# Editing a minibinder against a Bacteroidales RyR domain protein

The target is a RyR domain-containing protein from Bacteroidales, possibly just one domain of it: MKNIDLSKLMLPLELEELKELMAEEVHDTWAASRISEGWRYGTERNDQFKTHPCLVSYNELPEYEKEYDRRTALNTLRLIMDCGFEIKKIR

The starting design is an 87-residue minibinder: SRALRLYKRLKELYGDYFEIERVSDTVIRVRFPDTNTGEIVEEEANVDDASELLEFLFLINSQYNKFYRYGGSEELLRRARKLKERQ

Backbone model:
């Protein structure tokens, strides 16, 4: 903890909202693809019957599942900015 | 170059699943087995084009997290390793 630069661990406030929107889109895109291939909700994953417990809305996901989607969004935003781009909310 | 720096970073982060190639000073290409279909997908981006770069990075990060999040199949790993071993 002693050498962690907190500024490097945080997004600007306006991008935190974007990260959450992107995380929901990550989930929704995955779910739509699964549904289009015949998958449906089931309490356990079953590849034979094509059921998956995460085929629910983003808001119904457990937090640890949402964190995977948030990580995808965060990594995407950070890599874009590492490439020299700047992201601004304009409305 | 920006392409070289991004190439090195992507290999470090995602090279166990993606075959990553620096095509030129501005273009990076990846090949991988799609997590839904298992078929080999090839995508590339000009890293100086913001739209191409955004779509490219979103795709890579989404595929990688889906693969590990939902227990990547041994078949997908086998295909990914085989892809990187071609002669």

The site is mostly helical. It includes a hydrophobic patch at the target's Leu79, Ile80, Cys83 and Phe85, a stretch around Met22, Val26 and Trp30, and the acidic Glu65, Asp69 and Asp82. The binder lays its second helix along this surface, while its first helix reaches Asp82 and Cys83.

Each step edits the running best and is compared with it. All structures and changes in binding here come from a computer model that evaluates predicted interfaces, not from measurement.

## 1. What happens when the binder's Leu57 goes to His?

The variant is a far poorer predicted binder. Leu57 rests against the target's Leu79 and Ile80, and with histidine the model cannot place the binder reliably. A polar ring probably suits this greasy spot badly.

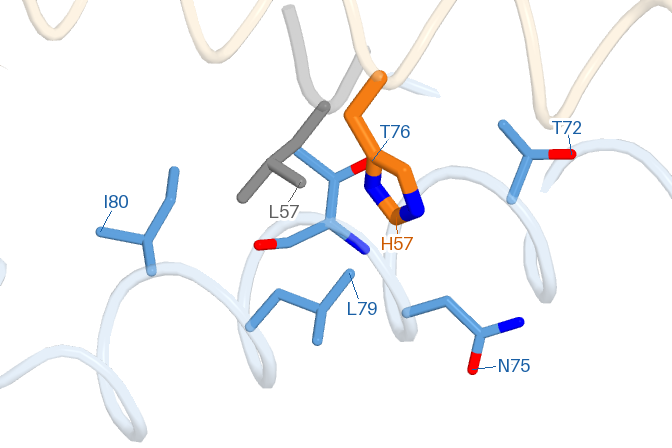
Leu57 to His near the target's Leu79 and Ile80, with the old side chain gray, the new one orange and target residues blue. Only one of the repeated predictions is pictured each time, with dashes for its possible hydrogen bonds; the discussion ignores those that don't recur across predictions.

## 2. How does Lys66 to Tyr fare?

The calculation favors it. Lys66 lies against the target's Trp30. Tyrosine keeps that contact, adds packing against Val26 and hydrogen-bonds to the Val26 backbone. A ring tipped with a hydroxyl seems well matched to a nonpolar surface with backbone within reach. The binder's Asn61 slips off the target's Thr72, but Tyr66 joins the running best.

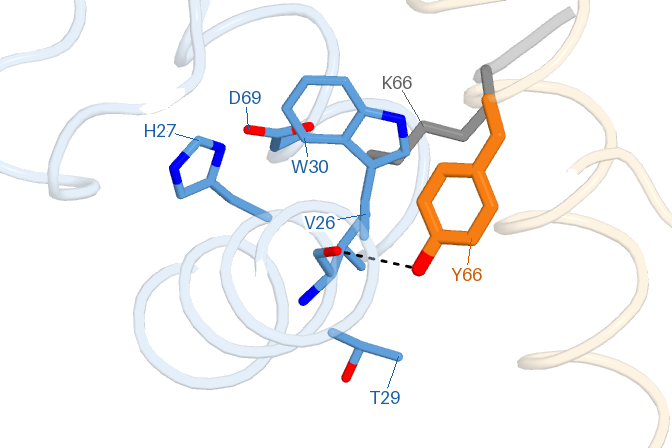
Lys66 to Tyr beside the target's Val26 and Trp30.

## 3. What about Asn61 to His together with Tyr70 to Arg?

The pair brings a large predicted loss. Beforehand, Asn61 hydrogen-bonds to the target's Thr76, and Tyr70 sits against Trp30, His52 and Cys54. Afterwards, no dependable binding arrangement emerges. Losing the aromatic ring may hurt, but the blame cannot be divided between the edits.

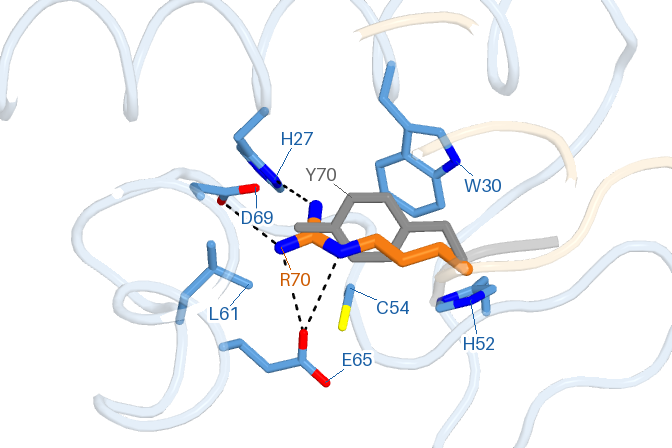
Tyr70 to Arg near the target's Trp30, His52 and Cys54.

## 4. What does Leu53 to Trp do?

This design is predicted to bind much worse. Leu53 nestles against the target's Cys83 and Phe85, whereas tryptophan leaves the model unsure how the proteins meet. Both side chains are hydrophobic, so bulk is the likelier problem.

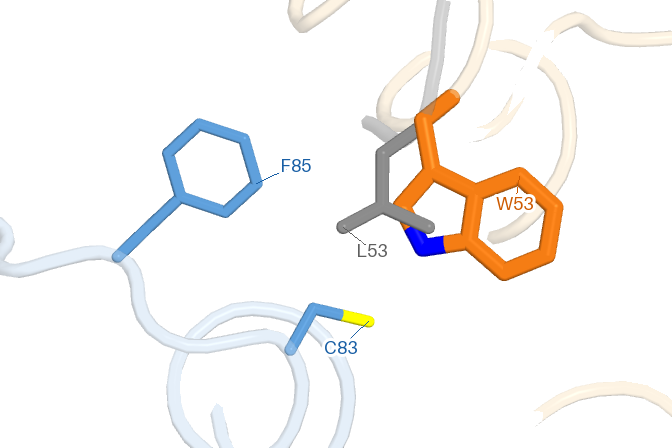
Leu53 to Trp beside the target's Cys83 and Phe85.

## 5. How about Leu57 to Arg?

It is strongly disfavored by the calculation. Leucine's fit against the target's Leu79 and Ile80 gives way to an uncertain complex. Burying a charge among those side chains is probably costly.

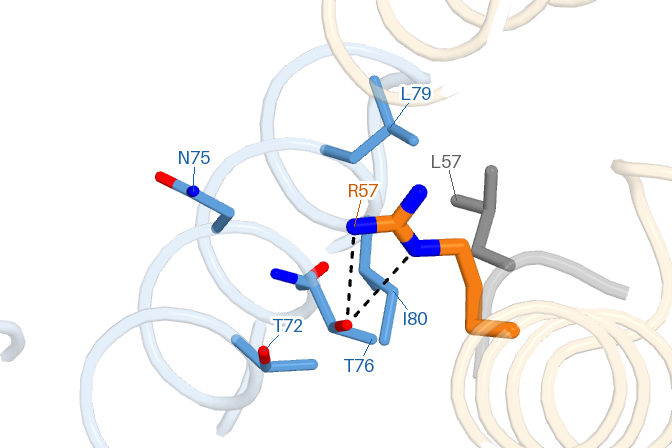
Leu57 to Arg near the target's Thr76, Leu79 and Ile80.

## 6. What comes of changing Tyr66 to Leu?

The result is a poorer predicted binder. Leucine still touches the target's Trp30, but both the Val26 packing and the bond to its backbone disappear. Lysine also reaches only Trp30, which suggests that tyrosine's advantage lies in engaging Val26. Tyr66 stays.

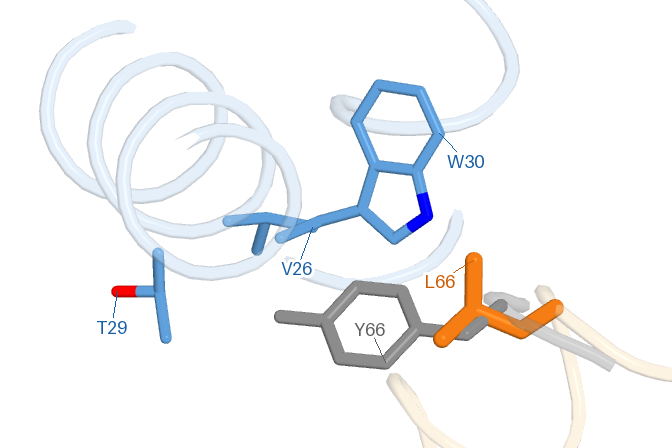
Tyr66 to Leu beside the target's Val26 and Trp30.

## 7. And Asn61 to Tyr?

This edit gives a predicted gain. In place of asparagine's hydrogen bond to the target's Thr76, tyrosine bonds to the Met22 backbone and lies against Met22, Val26, Thr72, Ala73 and Thr76.

The binder also shifts. Its Arg9 meets the target's Leu79 and its Leu13 meets Asn75 and Leu79, while its Phe58 leaves Met22, Glu25 and Val26. The broader packing at position 61 plausibly outweighs that loss, and Tyr61 is carried forward.

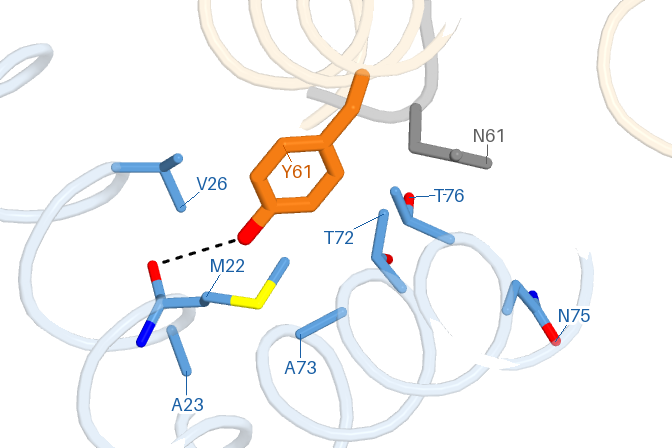
Asn61 to Tyr among the target's Met22, Val26, Thr72, Ala73 and Thr76.

## 8. Where does Tyr70 to Thr lead?

It leads to a predicted loss. In the running best, Tyr70 hydrogen-bonds to the target's His27 and Asp69 and packs against His27, Trp30 and Cys54, while its backbone bonds to Arg45 and His52. Threonine keeps the Arg45 link and hydrogen-bonds to Trp30, but seems too short to replace the ring. New contacts nearby, such as the binder's Asn65 with the target's Asp69, do not make up the difference.

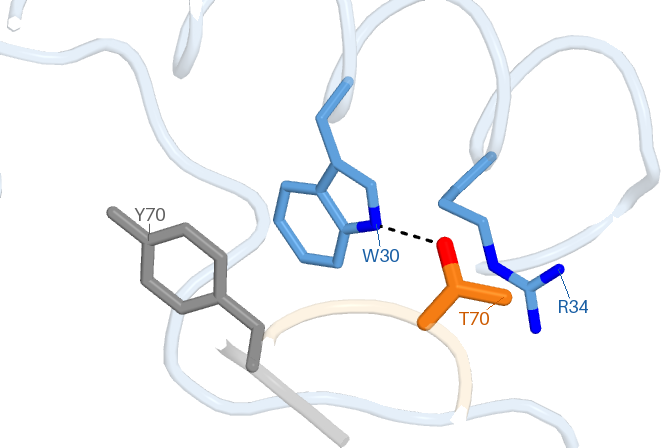
Tyr70 to Thr near the target's Trp30 and Arg34, with the old binder laid onto the new pose.

## 9. What if Tyr61 goes to Asn and Ser62 to Thr?

The calculation disfavors the combination. Asn61 bonds to the target's Thr76 and touches Asn75, giving up tyrosine's wide footprint. Ser62 has no lasting target contact, and Thr62 only grazes Val26 and Thr72. The binder moves, pulling its Leu13 away from the target's Asn75 and Leu79. Step 7 points toward position 61 as the cause, though threonine's own effect is not isolated.

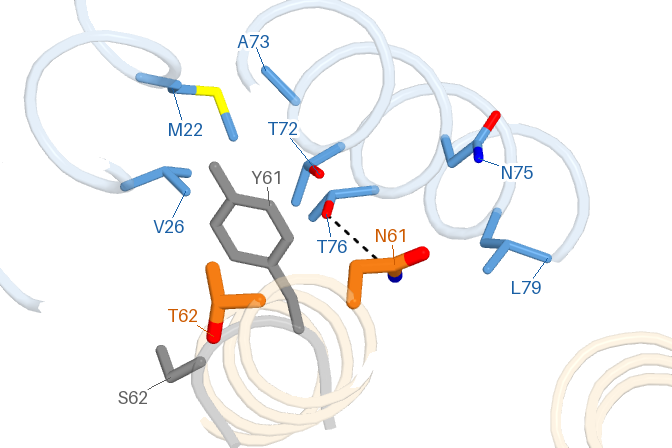
Tyr61 to Asn and Ser62 to Thr near the target's Val26, Thr72, Asn75 and Thr76.

## 10. What is the effect of Arg5 to Lys?

The variant is predicted to bind worse. Arg5 just brushes the target's Asp82, and lysine makes no consistent contact. Arginine's longer reach may help, but so faint a contact does not really explain the result.

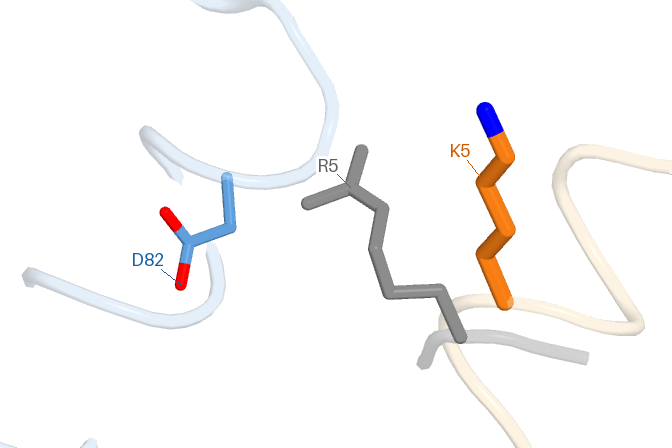
Arg5 to Lys near the target's Asp82.

## 11. How does Leu57 to Arg fare with Tyr61 present?

It is again a far poorer predicted binder. Leu57 still sits on the target's Leu79 and Ile80 in the running best, and arginine again leaves the binder without a credible placement. Tyr61 does not rescue the edit.

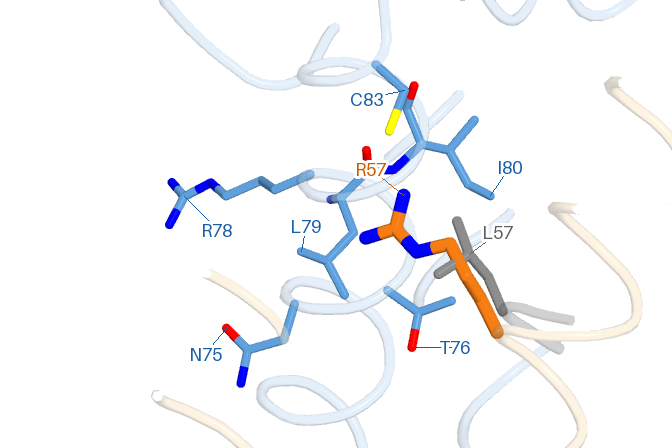
Leu57 to Arg near the target's Leu79 and Ile80, with the variant laid onto the earlier design's pose.

## 12. What do Leu13 to Trp and Tyr61 to Leu do together?

They make a better predicted binder. Leu13 touches the target's Asn75 and Leu79, and Trp13 touches just Leu79. Leu61 gives up tyrosine's reach toward Met22 and settles against Asn75, Thr76 and Leu79.

As the binder repositions, its Tyr14 hydrogen-bonds to the target's Asn75, its Asn36 bonds to Ser33, and its Phe58 returns to Met22, while its Tyr64 leaves the target's Tyr68 and Thr72. Closer hydrophobic packing around Leu79 may be the benefit, but neither edit can claim it alone. Both enter the running best.

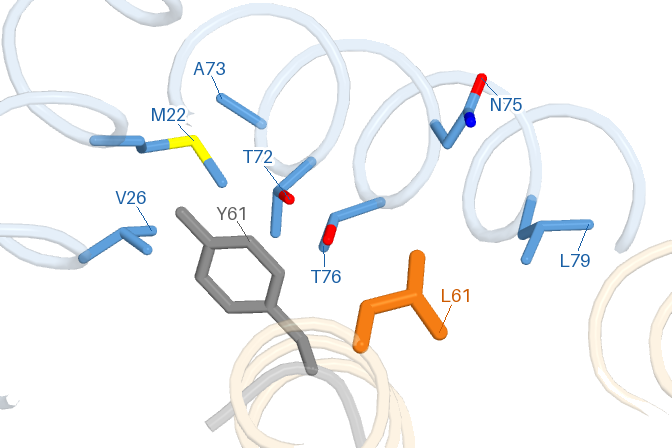
Tyr61 to Leu among the target's Met22, Asn75, Thr76 and Leu79.

## 13. What follows from Leu61 to Asn?

A large predicted loss follows. Asparagine hydrogen-bonds to the target's Thr76 but forfeits leucine's packing on Asn75, Thr76 and Leu79. The binder's Tyr14 also loses its bond to Asn75. Since tyrosine beats asparagine too, this position appears to reward nonpolar surface more than a small polar group.

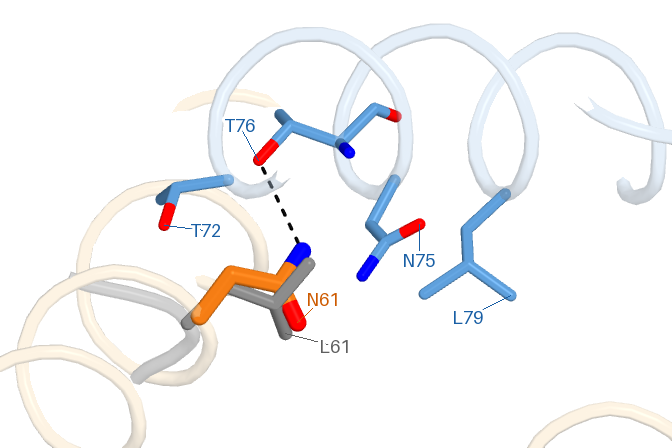
Leu61 to Asn beside the target's Asn75, Thr76 and Leu79.

## 14. How does the design respond to Arg9 to Lys?

Predicted binding is about the same. Lysine preserves arginine's salt bridge to the target's Asp82 and adds contact with Leu79. Either positive side chain seems to serve, and the running best keeps Arg9.

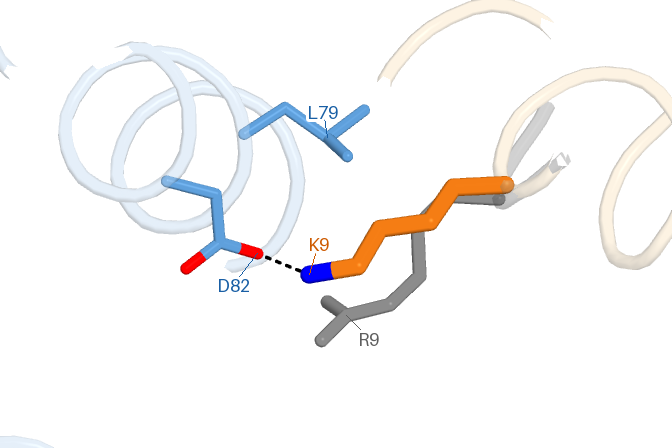
Arg9 to Lys near the target's Leu79 and Asp82.

## 15. What about Thr35 to Val with Leu61 to Asn?

The calculation strongly disfavors this pair. Position 35, in a binder loop, has no regular target contact as either residue. Asn61 again trades leucine's packing for a bond to the target's Thr76, and the binder's Tyr14 again lets go of Asn75. Step 13 shows that the edit at 61 is enough for a loss this large.

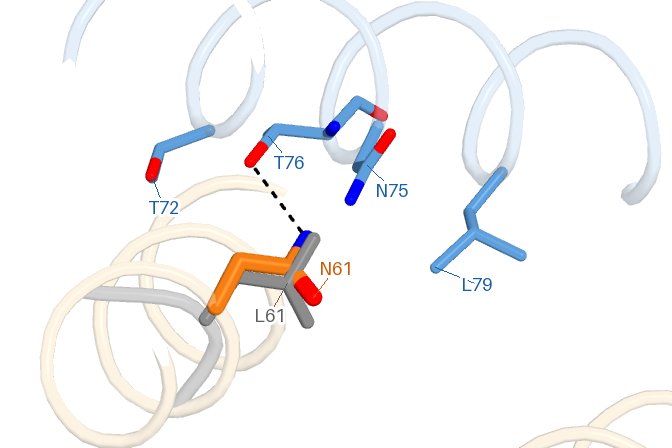
Leu61 to Asn near the target's Thr72, Asn75, Thr76 and Leu79.

## 16. What happens with Ala50 to Leu?

The prediction hardly changes. Alanine and leucine both rest against the target's Phe85, and the larger side chain finds no new partner. There seems to be room here but little to gain, so Ala50 remains.

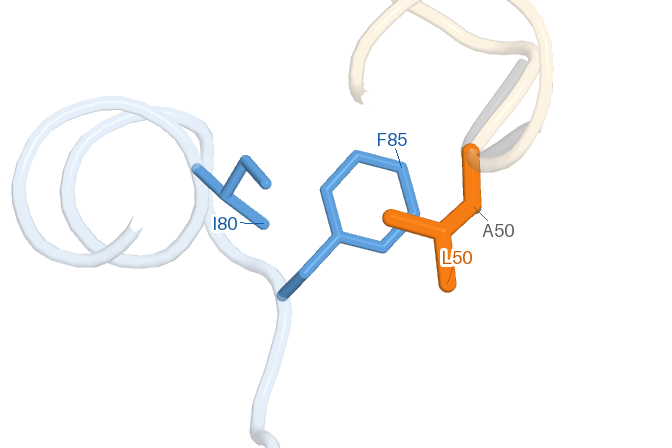
Ala50 to Leu near the target's Ile80 and Phe85.

## 17. And Arg9 to Thr?

The calculation rates it about level with the running best. Threonine loses the salt bridge to the target's Asp82 and only skims Leu79. That bridge apparently contributes little, perhaps because water competes for the charges. Arg9 is retained.

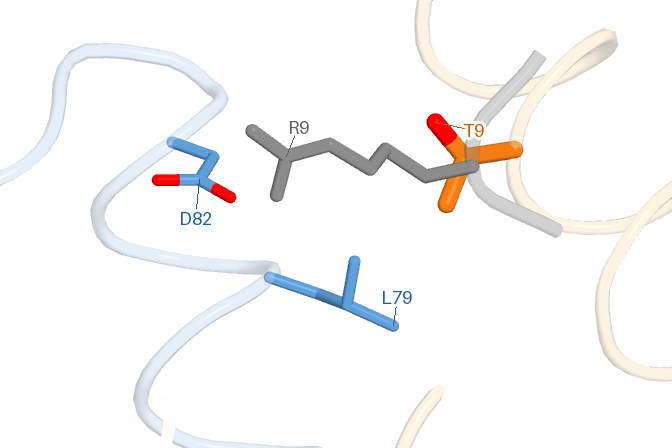
Arg9 to Thr near the target's Leu79 and Asp82.

## 18. What comes of Leu10 to Phe plus Leu57 to Phe?

The design is predicted to bind far worse. Leu10 lightly touches the target's Leu79, and Leu57 packs against Leu79 and Ile80. With both phenylalanines, the model finds no trustworthy complex. The rings may crowd this patch, although either edit could be responsible.

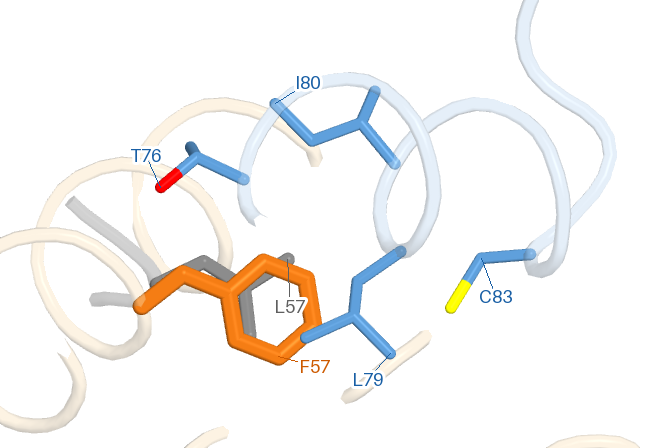
Leu57 to Phe near the target's Leu79, Ile80 and Cys83.

## What this target wants

The best design overall comes from step 12 and is a far better predicted binder than the start, with a confidently modelled interface. Its net edits are Leu13 to Trp, Asn61 to Leu and Lys66 to Tyr.

Its sequence is: SRALRLYKRLKEWYGDYFEIERVSDTVIRVRFPDTNTGEIVEEEANVDDASELLEFLFLILSQYNYFYRYGGSEELLRRARKLKERQ

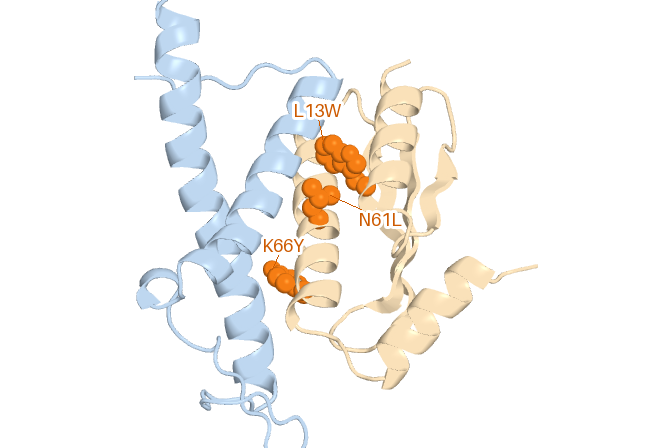
The final complex, with the target pale blue, the binder pale orange and side chains that differ from the start as orange spheres.

The predictions favor a close-fitting hydrophobic face on the binder's second helix. Leu53 covers the target's Cys83 and Phe85, and Leu57 covers Leu79 and Ile80, with the untested Leu54 and Phe58 packing alongside. Position 61 does better with leucine or tyrosine than with asparagine, and the best combination tried pairs Leu61 with Trp13, both against the target's Leu79.

Around the target's Trp30, the calculation prefers tyrosines. The binder's Tyr66 adds packing and a hydrogen bond at Val26, and its Tyr70 extends toward His52 and Cys54. At the edges, binder positions 9 and 50 tolerate the alternatives tried, while position 5 prefers arginine to lysine.

On these predictions, avoid polar or charged side chains at 57, tryptophan's bulk at 53, phenylalanines at 10 and 57 together, asparagine at 61, and smaller replacements for the tyrosines at 66 and 70.